Side-chain substitutions in a minibinder against RNA pyrophosphohydrolase

The target was RNA pyrophosphohydrolase: MTDKMEEIPTQKDNKNYRPNVAAIVLSAKYPEKCEVFIASRTDVENAWQFPQGGIDEGENPKEALYRELEEEIGTSHIEIIAEYPEWVSYEFPPAIAEKMKPYDGQIQKYYLVKLKHGAKINIDTHHTPEFSEYKFVPTENIYDYITFFKRTVYKQVLKYFRKEGYI

The starting binder was: MSLRENAEELAEEVKERAREVRDADEEDVEDILDEAAESLFYILMIIDFAKKHDEPPELLAFLQKLYERTMAEFEDALNGR

Computed backbone of the complex, before any changes:
Amino acid sequence: MTDKMEEIPTQKDNKNYRPNVAAIVLSAKYPEKCEVFIASRTDVENAWQFPQGGIDEGENPKEALYRELEEEIGTSHIEIIAEYPEWVSYEFPPAIAEKMKPYDGQIQKYYLVKLKHGAKINIDTHHTPEFSEYKFVPTENIYDYITFFKRTVYKQVLKYFRKEGYI
Amino acid sequence: MSLRENAEELAEEVKERAREVRDADEEDVEDILDEAAESLFYILMIIDFAKKHDEPPELLAFLQKLYERTMAEFEDALNGR
């Protein structure tokens, strides 16, 4: 048996989850500066988030990570620093839950990555760009951005990486 | 429950958190922020669903405005402490 687990945990507690990856992207100045990428959605003002996207059929999580970064921020020139050890799940709200069957929610794999030196961010790479603006913010200031819609999950994941000494 | 009704219910939850945060002790602010953020996140999921399923443009605009005004109201309450 190889030392890797290839199965994505799409079923948990008798519920079905749509698989997703998310990236906490550090600038190329890491570890000298700990700054993390956040991007504002095109469709609503002041909705800042980490890059994320679905895992396609036949794709493993790392393949999805590189593809999503290329699509959303215009570069996959990154180094994986760490992984959050658990998949993080959440349920769809009532108004959409029935319409999203067979999925009851999403389940996400979080990666901590850094841009390699010389990597160029371009959020205008897609015909219909997801993000209208981005910035790198110090990790100690991330919670000053009151638009993080996944604050509880982001806190959990960031707390782990801080405890482990990565950030 | 319709998309609009669910989003309006979630927005009301955030407005309740805004009222709470104005007078909260510093030690309670973080939990109030977490609760408001969760409700705002669910509104964004409803918006994403509406976009993906080509819901009427007027509904989508309503949901987007609801999110923005609700977020601004909570932000004002937090900054006004």

All structures and outcomes were computational predictions, and none was confirmed by experiment.

The first variant combined p.Glu38Phe and p.Leu44Asp in the binder's second helix, and it ranked worse than the starting design. Leu44 had rested against target Phe149. Asp44 kept that contact and formed a salt bridge with target Arg41, but binder Asp48 lost its own bridge to that arginine. Phe38 only grazed target Thr152. A hydrophobic side chain may thus have been given up for an ion pair that was merely relocated.

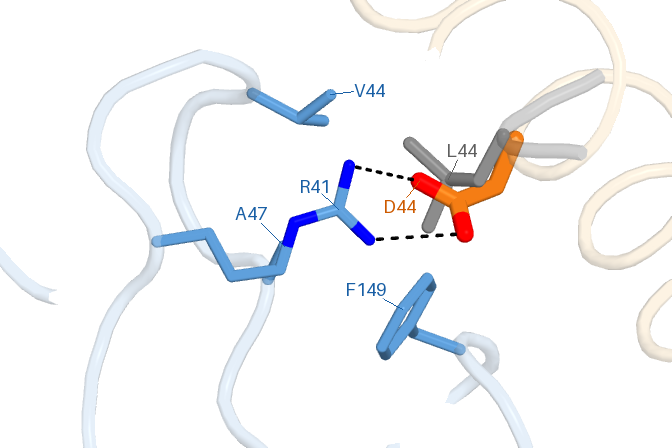
The p.Leu44Asp substitution, with the old side chain in gray, the new one in orange, and target Arg41, Val44, Ala47 and Phe149 in blue. The close-ups each come from a single predicted structure, whose polar contacts are dashed; the discussion ignores those that don't recur across predictions.

Pairing p.Ala37Phe with p.Phe49Met, also in the second helix, was computed to be unfavorable. Phe37 retained the alanine's contact with target Arg151 and reached Ile146, while Met49 met target Ile96, Lys99 and Met100, as the phenylalanine had. Binder Ile46 lost contact with target Pro93, but the contacts did not single out either substitution as the cause.

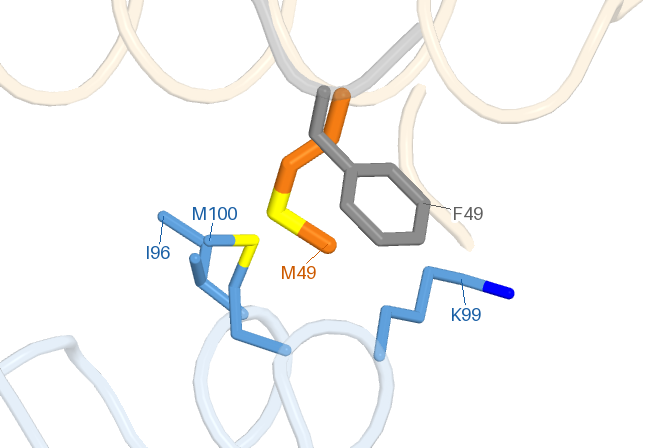
The p.Phe49Met substitution beside target Ile96, Lys99 and Met100.

The combination of p.Ala37Leu and p.Leu44Phe was predicted to destabilize the complex. Both larger side chains touched more of the target, Leu37 adding Phe148 and Phe44 adding Arg41 and Val44. However, target Arg151 lost its salt bridge with binder Glu30 and its packing with binder Leu33, which may have outweighed the gains.

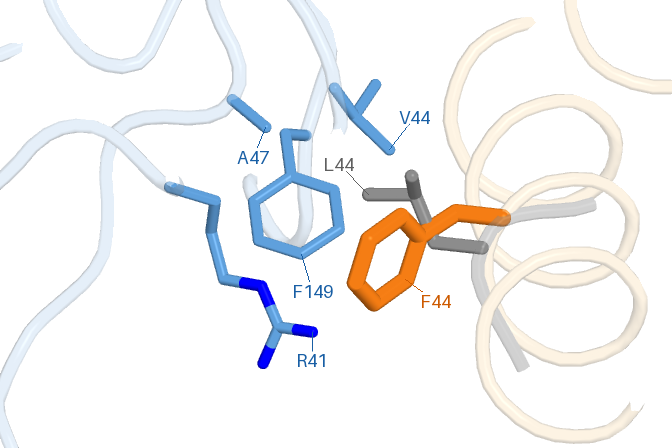
The p.Leu44Phe substitution among target Arg41, Val44, Ala47 and Phe149.

In the third helix, p.Glu68His left the ranking about the same. Glu68 had hydrogen-bonded to the backbone of target Glu45 while lying near its negative charge. Histidine removed both the bond and the like-charge pairing, changes that perhaps offset each other, and lay against target Val44 and Glu45. The starting design remained the current lead.

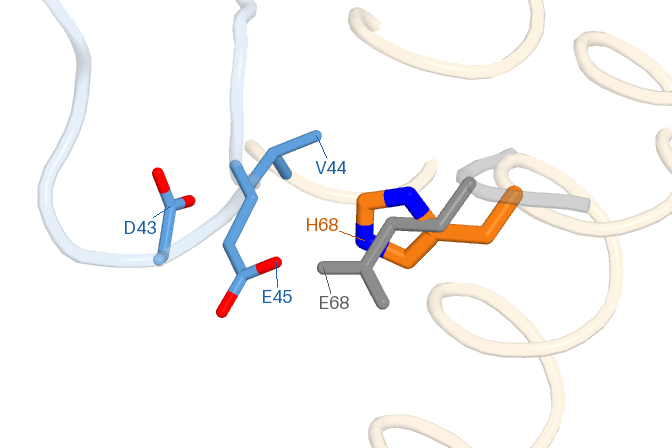
The p.Glu68His substitution with target Asp43, Val44 and Glu45.

The single substitution p.Ala37Ser ranked better and was carried forward. Alanine had simply touched target Arg151, whereas serine lay against both Phe148 and Arg151 and hydrogen-bonded to their backbone. A small hydroxyl group can satisfy exposed peptide groups while adding little bulk, which probably explained its advantage over alanine where this target loop ran into a helix.

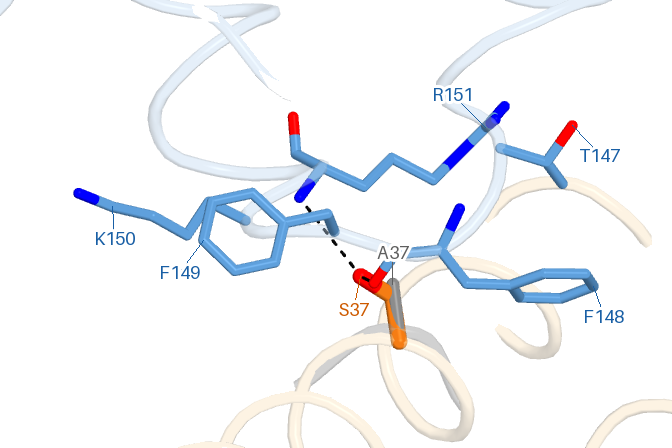
The p.Ala37Ser substitution beside the target segment from Thr147 to Arg151.

On the new lead, p.Leu40Phe with p.Asp48Pro was computed to be unfavorable. Binder position 40 touched target Phe148 with either side chain. Pro48 lay against target Asp43 but could not replace the aspartate's salt bridge to target Arg41, and binder Lys51 lost its bridge to Asp43. Proline also lacks a backbone amide hydrogen and may have strained the second helix, although its effect was not isolated.

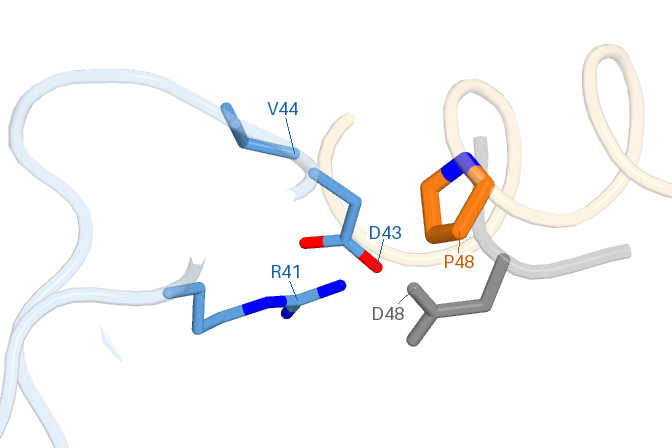
The p.Asp48Pro substitution near target Arg41, Asp43 and Val44.

A variant carrying p.Leu3Met in the first helix and p.Phe49Ala in the second ranked worse. Leu3 had touched target Ala95, and Phe49 had covered Ile96, Lys99 and Met100 on the same target helix. Neither replacement held a consistent contact, and the binder adopted a different pose. These hydrophobic contacts therefore seemed to help orient it.

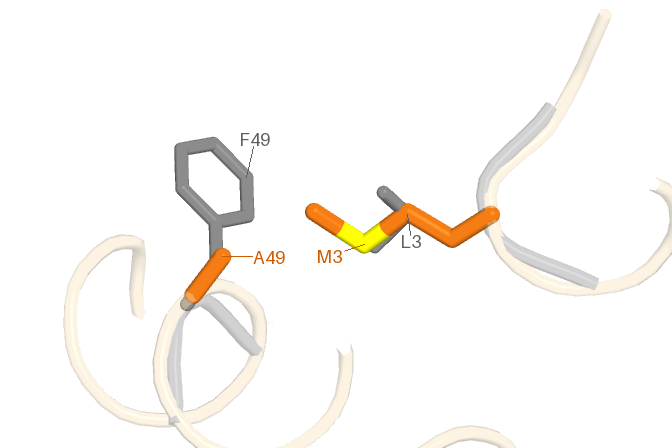
The p.Phe49Ala and p.Leu3Met substitutions, with the earlier binder superimposed on the variant's pose.

Together, p.Leu44Phe and p.Lys51Tyr made little difference to the ranking and were not kept. Phe44 again spread over target Arg41, Val44 and Phe149. Tyr51, farther along the second helix, touched target Asp43 and Thr128, giving up the lysine's salt bridge to Asp43 but also its likely repulsion from Arg41. Phenylalanine at binder position 44 appeared tolerable in this setting.

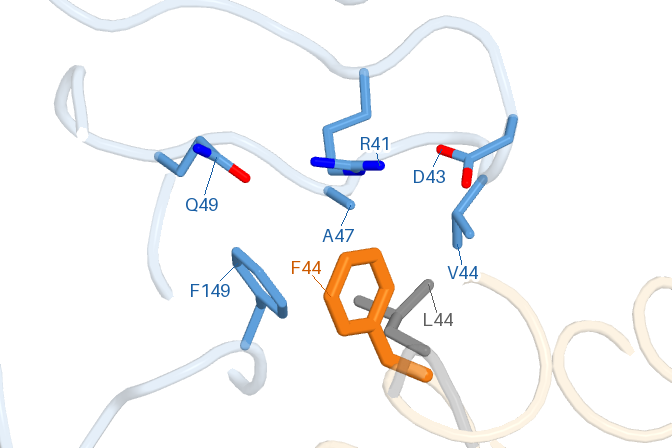
The p.Leu44Phe substitution with target Arg41, Asp43, Val44, Ala47, Gln49 and Phe149.

The pair p.Ser2Met and p.Met71Asn was computed to be roughly neutral. Binder residue 2, in the N-terminal loop, only brushed target Ala95 in either form. In the third helix, Asn71 stayed against target Phe148 and replaced the methionine's packing on target Asn46 with a hydrogen bond to its backbone, apparently an even exchange. The current lead was unchanged.

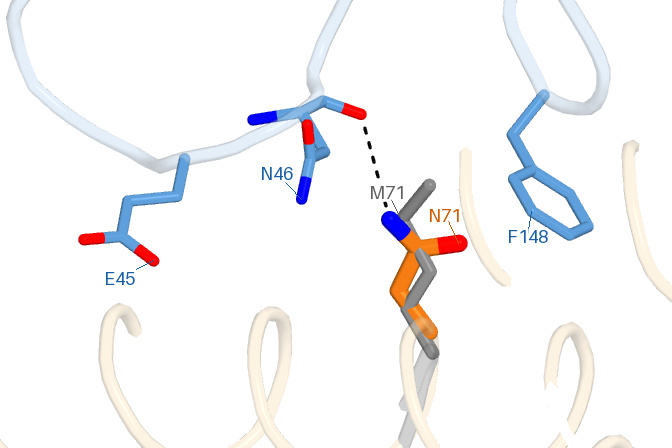
The p.Met71Asn substitution beside target Glu45, Asn46 and Phe148.

Introducing p.Leu33Trp and p.Met71Arg was predicted to stabilize the complex, and this variant became the current lead. Leu33, in the second helix, had touched only target Arg151. Tryptophan extended across Thr147, Phe148 and Arg151 and hydrogen-bonded to the Thr147 backbone, while binder Arg71 kept contact with Phe148 but not with target Asn46. The indole, a broad ring with a hydrogen-bond donor, offered a plausible explanation, but the gain belonged to the pair.

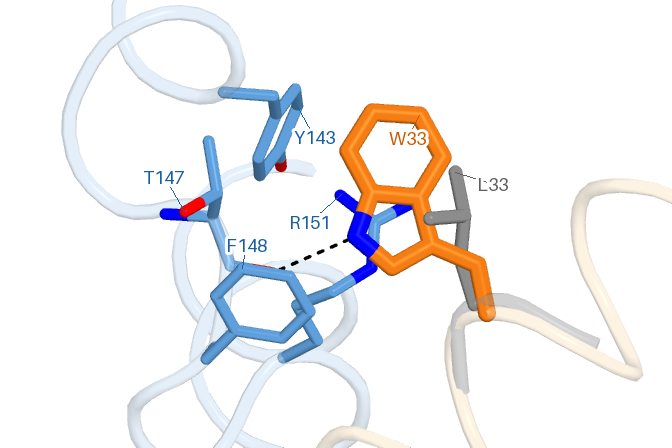
The p.Leu33Trp substitution with target Tyr143, Thr147, Phe148 and Arg151.

Combining p.Asn6Asp with the reversion p.Trp33Leu ranked worse. In the first helix, Asp6 preserved the asparagine's hydrogen bond to the backbone of target Ala95 and added contact with Pro94. Leu33 reached only target Arg151, and binder Ser37 traded its bonds to the Phe148 and Arg151 backbone for one to Thr147. Because Arg71 was still present, the result supported a role for Trp33, though a cost from Asp6 could not be excluded.

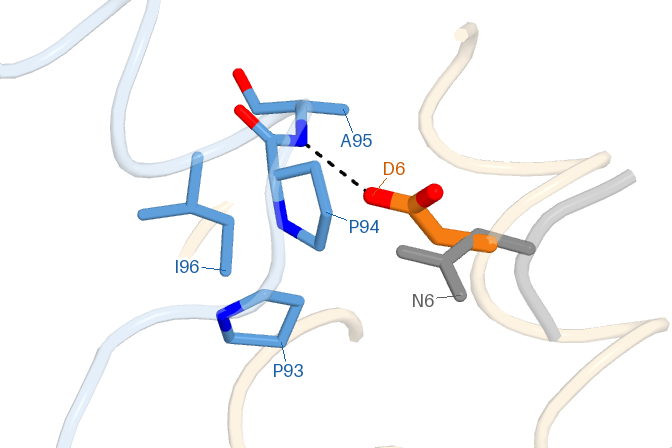
The p.Asn6Asp substitution near target Pro93, Pro94, Ala95 and Ile96.

With p.Ile46His in the second helix, the design ranked about level with the current lead, and isoleucine was retained. Histidine kept the contact with target Pro93 and added Ile96, while binder Ser37 lost its hydrogen bond to target Arg151. Touching more of this hydrophobic patch brought no net predicted benefit.

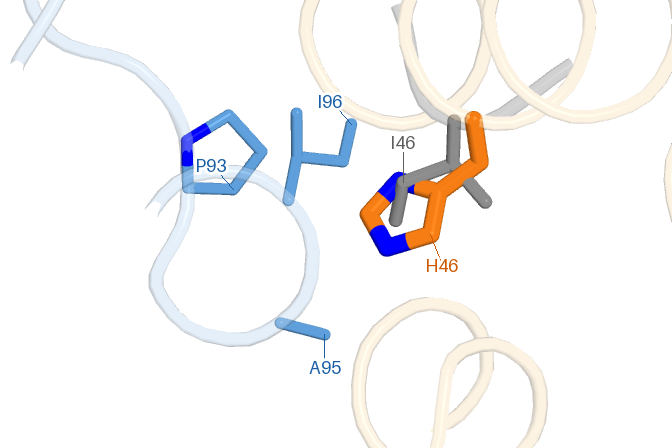
The p.Ile46His substitution beside target Pro93, Ala95 and Ile96.

The variant with p.Ser37Phe and p.Lys51Tyr was predicted to leave stability about unchanged and was not adopted. Phe37 touched target Thr147 in place of the serine's backbone bonds, and Tyr51 lay against target Asp43 without a salt bridge. Binder Trp33 lost its bond to Thr147 and, like binder Leu40, its contact with target Phe148. New contacts, including a backbone hydrogen bond from binder Leu44 to target Arg41, may have compensated. The serine's bonds thus seemed helpful without being indispensable.

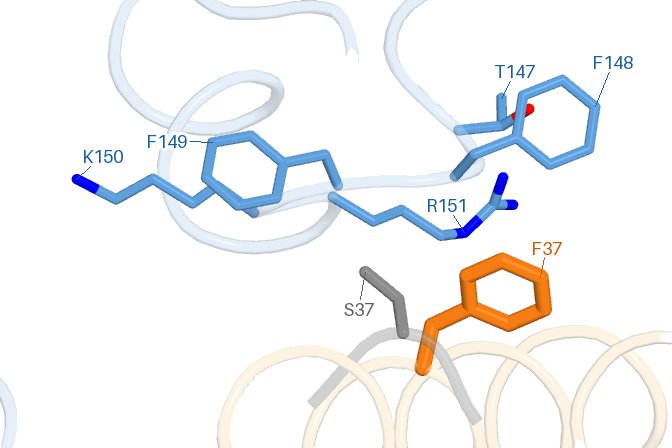
The p.Ser37Phe substitution beside target residues Thr147 through Arg151.

On its own, p.Asn6Glu had no appreciable effect on the ranking, so Asn6 stayed. Glutamate maintained the hydrogen bond to the backbone of target Ala95 and added packing against Pro93 and Pro94. This tolerance of a negative charge suggested that the earlier Asp6 variant had suffered mainly from losing Trp33, although aspartate and glutamate need not behave alike.

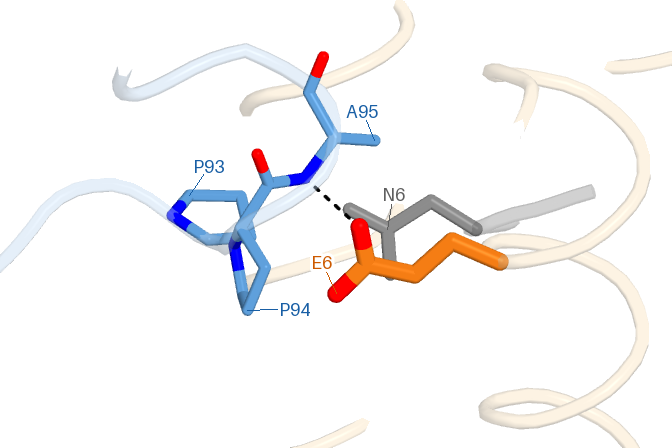
The p.Asn6Glu substitution with target Pro93, Pro94 and Ala95.

The substitutions p.Glu35Gln and p.Tyr67Trp were together computed to be favorable, and both entered the current lead. In the third helix, Tyr67 had rested on target Val44, whereas tryptophan lay against Asn46 and Ala47 in the same loop. The larger ring may have fitted that surface better. Binder residue 35, in the second helix, had no consistent target contact before or after, but removing its charge could also have contributed.

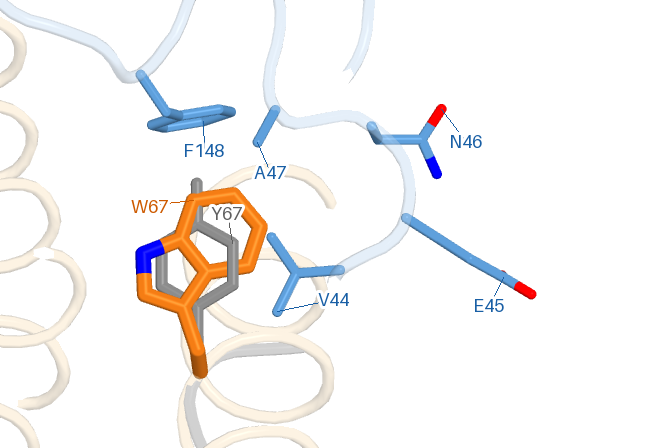
The p.Tyr67Trp substitution with target Val44, Glu45, Asn46, Ala47 and Phe148.

Farther along the third helix, p.Glu75Met ranked about the same and was set aside. Both side chains lay against target Phe148, so giving that ring a more hydrophobic neighbor at this position offered no evident advantage.

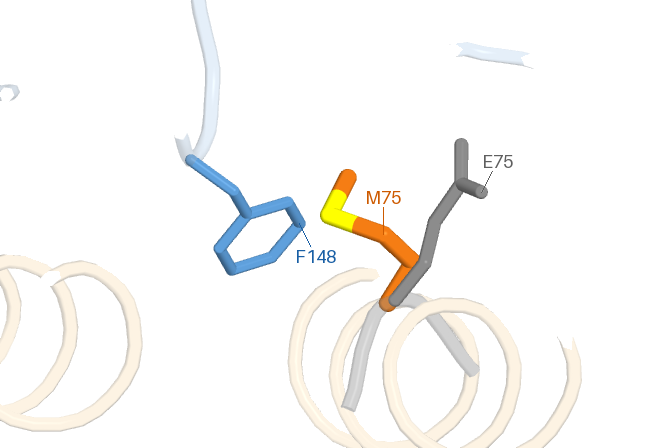
The p.Glu75Met substitution beside target Phe148.

Making p.Leu40Ala and p.Phe41Leu in the second helix was predicted to destabilize the complex. Ala40 still touched target Phe148, and Leu41 kept target Tyr90 and Lys150 but no longer reached Phe149. Binder Trp67 also shifted from target Asn46 and Ala47 to Phe149. The smaller side chains probably filled this aromatic region less completely, though their separate effects were unknown.

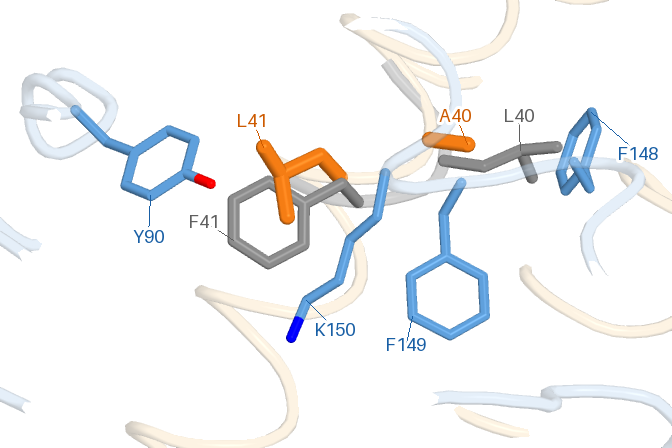
The p.Phe41Leu and p.Leu40Ala substitutions with target Tyr90, Phe148, Phe149 and Lys150.

A variant bearing p.Tyr42Ile and p.Asp48Gln, both in the second helix, ranked worse. Ile42 met target Pro93 as the tyrosine had. Neutral Gln48 only skimmed target Arg41, where aspartate had formed a salt bridge, and binder Lys51 lost its bridge to target Asp43. The same ion pairs had disappeared in the Pro48 variant, which suggested that they mattered, although loss of the Tyr42 ring may have added to the cost.

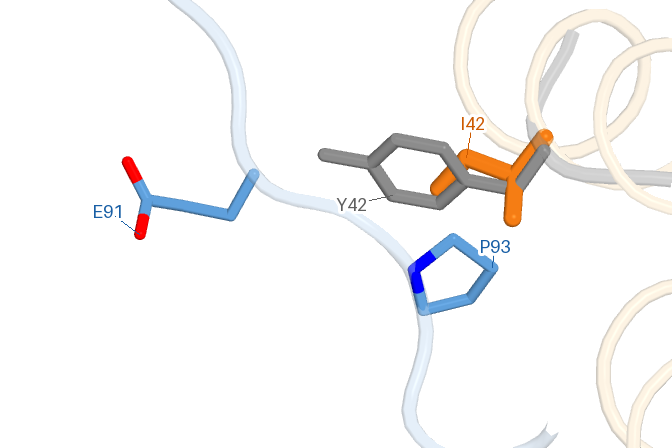
The p.Tyr42Ile substitution near target Glu91 and Pro93.

The best design overall carried p.Leu33Trp, p.Glu35Gln, p.Ala37Ser, p.Tyr67Trp and p.Met71Arg. It ranked far better than the starting design, and its interface was predicted with confidence.

Its sequence was: MSLRENAEELAEEVKERAREVRDADEEDVEDIWDQASESLFYILMIIDFAKKHDEPPELLAFLQKLWERTRAEFEDALNGR

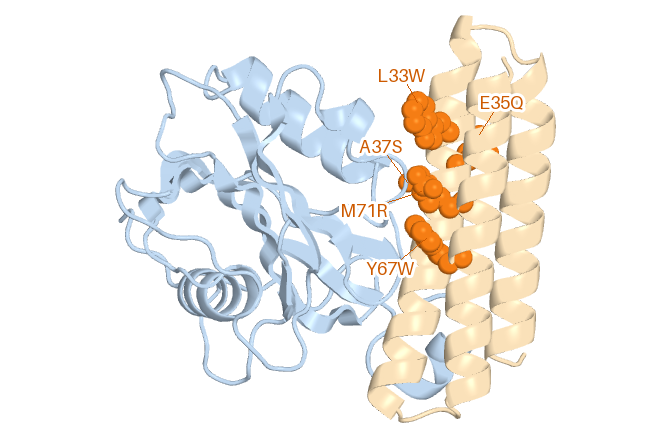
The whole final complex, with the target in pale blue, the binder in pale orange, and side chains that differ from the start as orange spheres.

The predictions favored a binder whose second helix carried most of the interface, with large hydrophobic side chains at its center. Binder Leu40, Phe41 and Leu44 covered target Tyr90, Phe148 and Phe149. Binder Tyr42, Met45 and Ile46 gathered around target Pro93, and binder Phe49 lay on target Ile96, Lys99 and Met100. Charged residues flanked this core, with binder Glu30 and Asp34 facing target Arg151 and Lys155, binder Asp48 facing target Arg41, and binder Lys51 facing target Asp43.

The predicted gains accompanied new contacts with the target's loops. Serine at binder position 37, the only improvement isolated, and tryptophan at 33 both offered hydrogen bonds to the target backbone between Thr147 and Arg151, while tryptophan at 67 covered target Asn46 and Ala47. These tryptophans were favored in company with Arg71 and Gln35, respectively. Binder positions 6, 46, 68 and 75 each accepted a single substitution without benefit. Judging from paired substitutions, the predictions favored avoiding smaller side chains at binder positions 40, 41 and 49, a carboxylate at 44, and loss of the carboxylate at 48. Added bulk at 37 or 44 never accompanied a better ranking, even when it touched more of the target.